Nanobody variants against the cupin fold metalloprotein WbuC

Target, the bacterial cupin fold metalloprotein WbuC: MIKVRKENDEVLYPEDDLVLVSAQDLDELKRRASLNPRRRIRLCAHRSPDDRLHEMVIVHMRECYVRPHKHLDKAESMLILEGEVDVVLFHEDGSLRQIIQMGAPGTGKIFYQRLSSSVYHCLLIRTEFLVFNEVIEGPFIRDNTVFPAWAPVEDAPAEFRARIDALIQSKEQ

Starting nanobody (both chains are numbered sequentially): QLQLVESGGGLVQAGGSMRLSCAASRNTANVEMGWHRQAPGKQRELVAKIAYDRIKYADSVKGRFTISRDNTKNTVYLQMNSLKVEDTAVYYCAATEYYTYEEYWGQGTQVTVSS

All structures and outcomes here are model predictions, and experiments might show something different.

1. With the starting nanobody as the reference, what would you anticipate for binding from Y99H + E102Y? Prediction: A large decline. In the binder's CDR3, Tyr99 nestles among target Val11, Arg42, Cys44, Pro49, His54, Met56 and Phe140 and hydrogen-bonds to His46 and His54. Binder Glu102 forms a salt bridge with target Arg38. The edited nanobody cannot be placed reliably. A smaller, more polar histidine may fill the pocket poorly, but position 102 loses its charge at the same time.

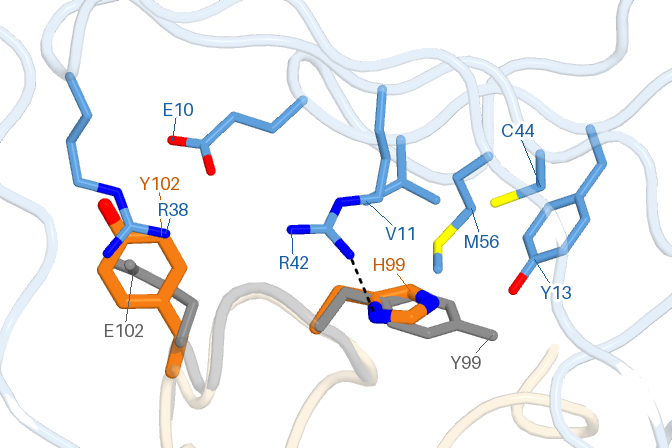
Y99H + E102Y near target Val11, Arg38, Arg42 and Met56, with old side chains gray, new ones orange and target residues blue. Only one of the repeated predictions is pictured each time, with dashes for its possible hydrogen bonds; the text follows the consensus of the predictions, so the two can differ.

2. Would Y98V + E102W be expected to mature affinity? Prediction: No, it erodes affinity sharply. Binder Tyr98, in CDR3, rests against target Pro49 and Phe140. No dependable complex emerges for this design, so its contacts are unknown. Branched valine might disturb the loop, or tryptophan might be too bulky beside target Arg38.

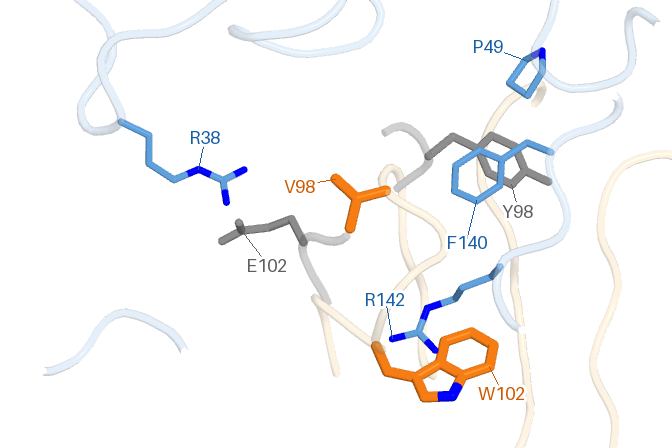
Y98V + E102W laid onto the reference's pose, with target Arg38, Pro49 and Phe140.

3. Does N30D + Y52G give the target a stronger predicted partner than the reference? Prediction: No, a weaker one. Binder Asn30 in CDR1 touches target Pro49, while Tyr52 in CDR2 lies along the target loop from Ser48 to Asp50. The new binding geometry is uncertain. Glycine removes the ring covering that loop, and aspartate adds charge near an acidic part of the target, so either could contribute.

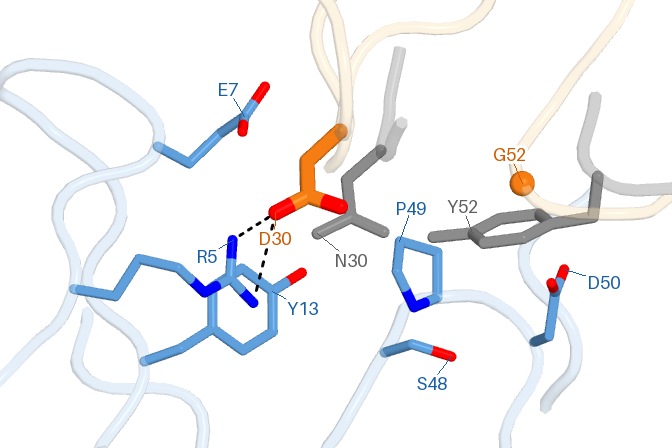
N30D + Y52G with target Glu7, Ser48, Pro49 and Asp50.

4. If you try Y52K + Y99V, what do you anticipate for binding? Prediction: A steep decline. The binder gives up two aromatic rings, one on the target's Pro49 loop and one in the pocket by target His46 and His54, and no longer docks convincingly. Valine lacks both the reach and the hydroxyl of Tyr99, a plausible cause, though the lysine's share cannot be separated.

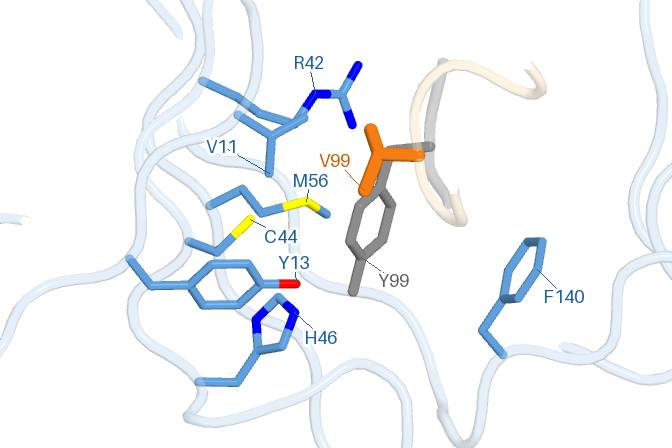
The Y99V edit with target Val11, His46, Met56 and Phe140.

5. Would V31I + T100Y count as affinity-maturing in the model? Prediction: Yes, it matures affinity, and this design becomes the reference. Binder residue 31 only grazes target Glu7, before and after. Where Thr100 touches just target Glu10, Tyr100 also reaches Val11, Arg40 and Arg42 and hydrogen-bonds to Arg42 and His60. Elsewhere, binder Tyr52 gains hydrogen bonds to the backbone of target Pro49 and Phe140, and binder Glu102 gains a salt bridge with target Arg40. The broader interface may explain the gain, but neither edit is tested alone.

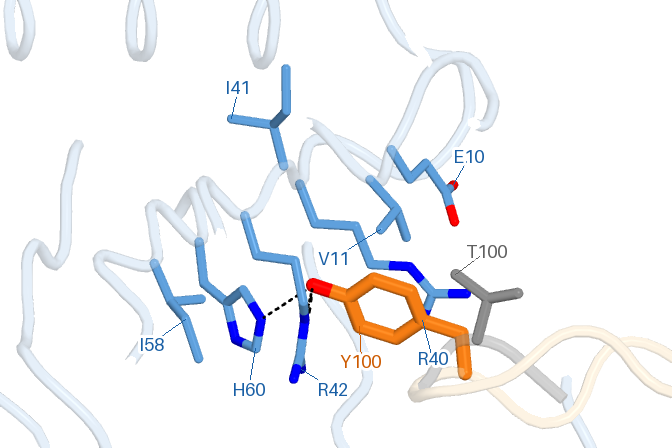
The T100Y edit with target Glu10, Val11, Arg40, Arg42 and His60.

6. Is E32W expected to give the target a stronger partner than the reference? Prediction: No, a far weaker one. Binder Glu32, in CDR1, leans on target Arg142, and with tryptophan there the model finds no trustworthy arrangement. A large neutral ring probably crowds a site where a smaller acid suits the neighbouring positive charge.

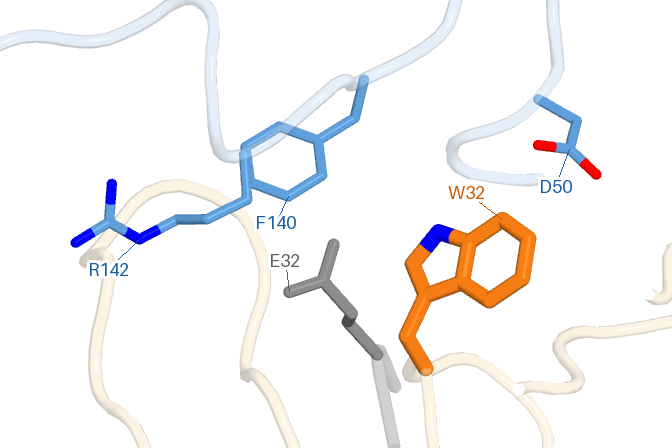
E32W with target Asp50, Phe140 and Arg142.

7. What would you anticipate for binding from E102L alone? Prediction: A decline. Binder Glu102 forms salt bridges with target Arg38 and Arg40, although it also lies near target Glu154. Leucine stays against Arg38 but can pair with neither arginine. In this background, the lost bridges apparently outweigh both the relief from Glu154 and a new hydrogen bond from binder Arg26 to the backbone of target Glu7.

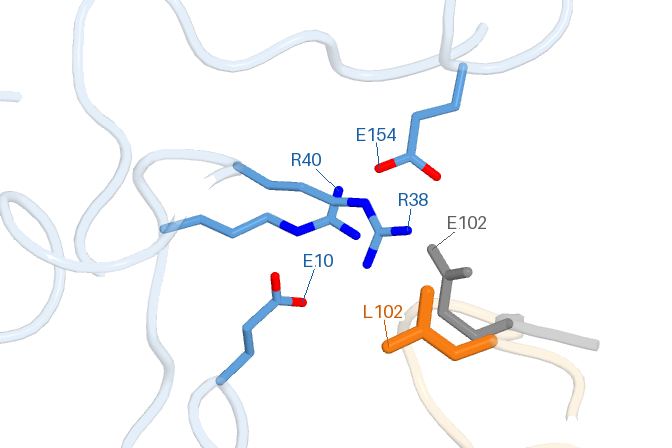
E102L with target Arg38, Arg40 and Glu154.

8. Would R54Q + Y99P mature the predicted affinity? Prediction: No, it erodes it severely. Binder Arg54, in CDR2, pairs with target Asp50 and touches Pro139, and glutamine cannot keep that charge pairing. Proline, in turn, cannot supply the pocket-filling ring or hydroxyl of binder Tyr99. Both losses may matter, but the modelled complex is too uncertain to tell.

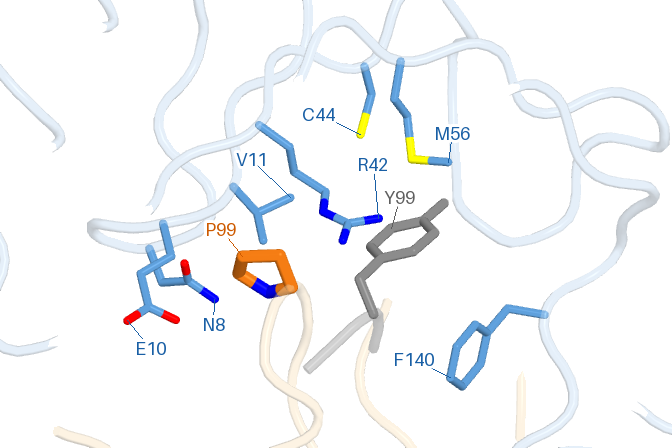
The Y99P edit laid onto the reference's pose, with target Val11, Arg42, Met56 and Phe140.

9. Does N30Y make a stronger modelled partner than the reference? Prediction: No, a much weaker one. Binder Asn30 here hydrogen-bonds to target Glu7 as well as touching Pro49. The tyrosine design has no well-defined placement, which suggests that the space between these target residues is too tight for a large ring.

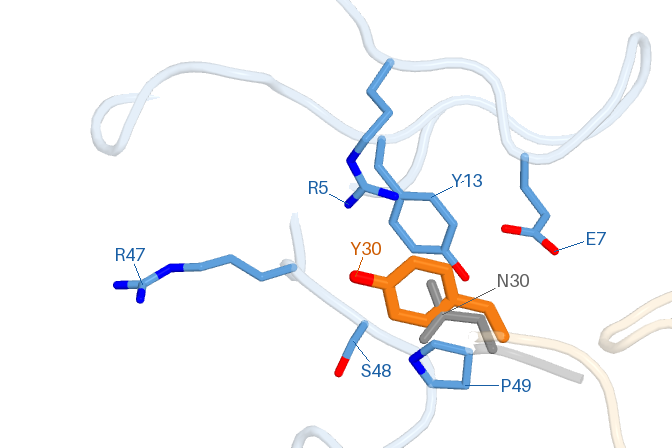
N30Y with target Arg5, Glu7, Tyr13 and Pro49.

10. If you try Y52M, what outcome do you expect for binding? Prediction: A decline. Binder Tyr52 lies against target Pro49 and Asp50 and hydrogen-bonds to the backbone of Pro49 and Phe140. Methionine retains only the Asp50 contact. Binder Arg54 picks up a bond to the Phe140 backbone, while binder Glu97 sits near the like-charged target Glu10. Tyrosine's ring and hydroxyl seem to link two target loops in a way methionine cannot.

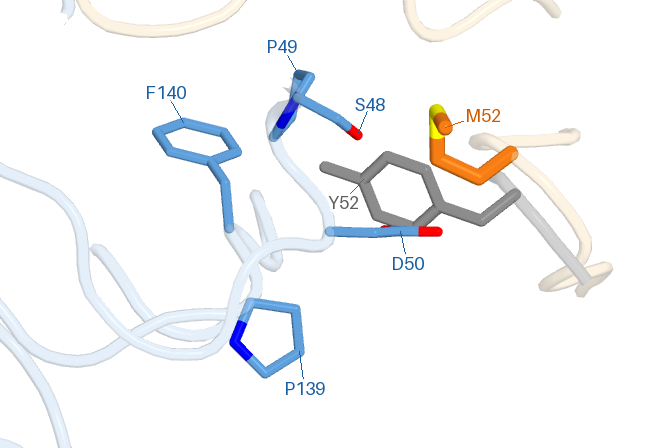
Y52M with target Pro49, Asp50 and Phe140.

11. Would you expect Y98P to be an affinity-maturing edit? Prediction: Yes, it matures affinity, and it joins V31I + T100Y in the reference. Proline meets the same target residues as tyrosine, Pro49 and Phe140. Binder Arg26 gains a salt bridge with target Glu7, while CDR3 loses packing against target Cys44 and Arg38 and the hydrogen bond to His60. These contacts do not clearly explain the gain. Proline may hold the loop in a suitable shape.

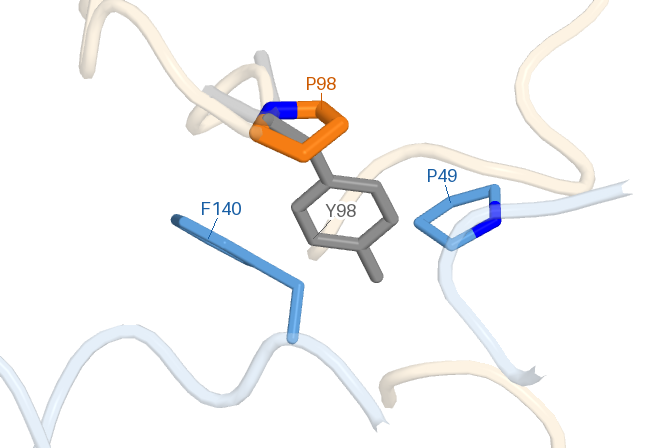
Y98P with target Pro49 and Phe140.

12. Does I31A + Y52G offer the target a stronger predicted partner than the reference? Prediction: No, a weaker one. Alanine loses binder Ile31's faint contact with target Glu7. Glycine merely brushes target Asp50, giving up Tyr52's bonds to the target backbone and its contacts with Pro49 and Ile141. Losing the tyrosine is a likely cause, given design 10, although alanine may contribute.

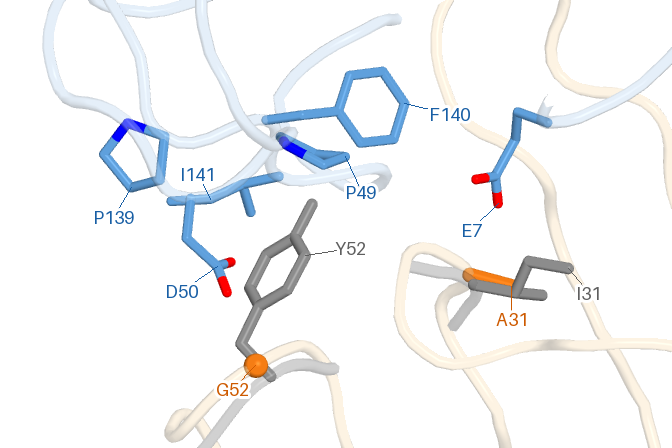
I31A + Y52G with target Glu7, Pro49, Asp50, Phe140 and Ile141.

13. What would you anticipate for binding from N30I + P98F? Prediction: A large decline. Isoleucine cannot reproduce the hydrogen bond from binder Asn30 to target Glu7, and phenylalanine removes proline's constraint beside target Pro49 and Phe140. The new contacts cannot be read with confidence. Designs 9 and 11 suggest that both positions are sensitive, so neither edit takes sole blame.

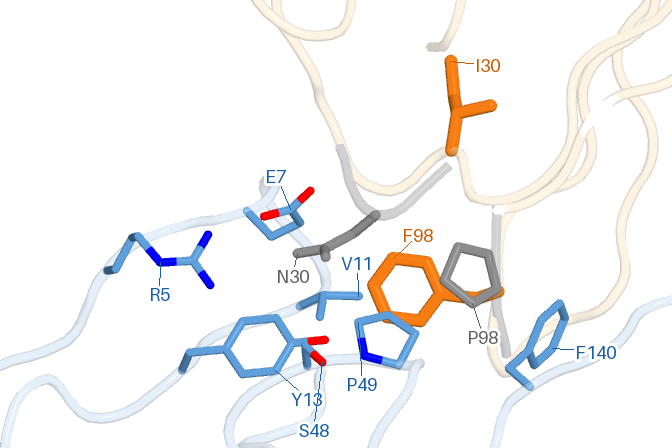
N30I + P98F with target Glu7, Pro49 and Phe140.

14. Would Y100T + E102L mature the computed affinity? Prediction: Yes, it does, and this design becomes the reference. Binder Thr100 gives up the tyrosine's wider contacts but still touches target Glu10, and its backbone now hydrogen-bonds to target Arg38. Binder Leu102 rests against Arg38 in place of the salt bridge. Elsewhere, binder Asn30 loses its bond to target Glu7, and binder Asp53 nears target Asp50, so contacts alone explain the gain poorly. Since E102L is unfavorable in design 7, its effect probably depends on binder residues 98 and 100.

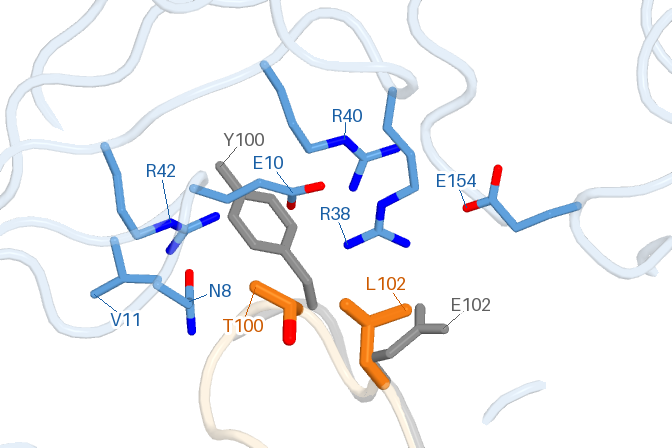
Y100T + E102L with target Glu10, Arg38, Arg40 and Arg42.

15. Is I31P + E97S expected to make a stronger partner than the reference? Prediction: No, a weaker one. Binder Ser97 keeps Glu97's hydrogen bond to target Asn8 and removes a like charge near Glu7, but no longer lies snugly against Asn8. Binder residue 31 moves from skimming target Glu7 to touching Pro49, which binder Asn30 and Tyr99 both cease to contact. CDR1 gains hydrogen bonds to Glu7 and a contact with target Arg142, but these apparently do not repay the lost packing.

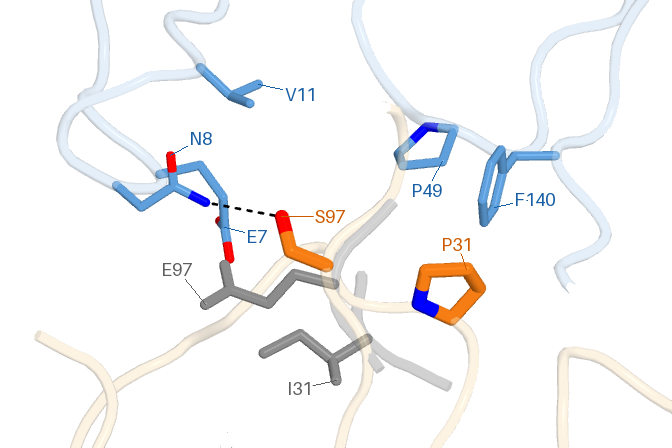
I31P + E97S with target Glu7, Asn8 and Pro49.

Design 14 is the best overall and is predicted to bind far better than the start. With position 100 back to threonine, its net edits are V31I + Y98P + E102L.

Its sequence: QLQLVESGGGLVQAGGSMRLSCAASRNTANIEMGWHRQAPGKQRELVAKIAYDRIKYADSVKGRFTISRDNTKNTVYLQMNSLKVEDTAVYYCAATEPYTYLEYWGQGTQVTVSS

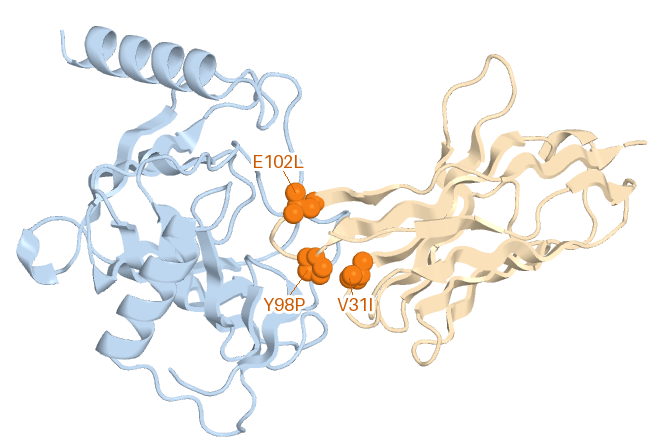
The whole final complex, with the target pale blue, the binder pale orange and side chains that differ from the start as orange spheres.

The predictions favor an interface built on three binder tyrosines. Tyr99 fills the pocket by target His46 and His54, and Tyr52 bonds to the backbone of target Pro49 and Phe140. Tyr101, never edited, covers target Phe140, Arg142, Thr145 and Phe147. Binder Lys49 and Lys56, also unedited, pair with target Asp143.

Around this core, the predictions favor proline at binder position 98, a small polar asparagine at 30, and Leu102 against target Arg38 when Pro98 and Thr100 accompany it. They disfavor bulky rings at 30 or 32, designs that replace Tyr52 or Tyr99, and the combination I31P + E97S.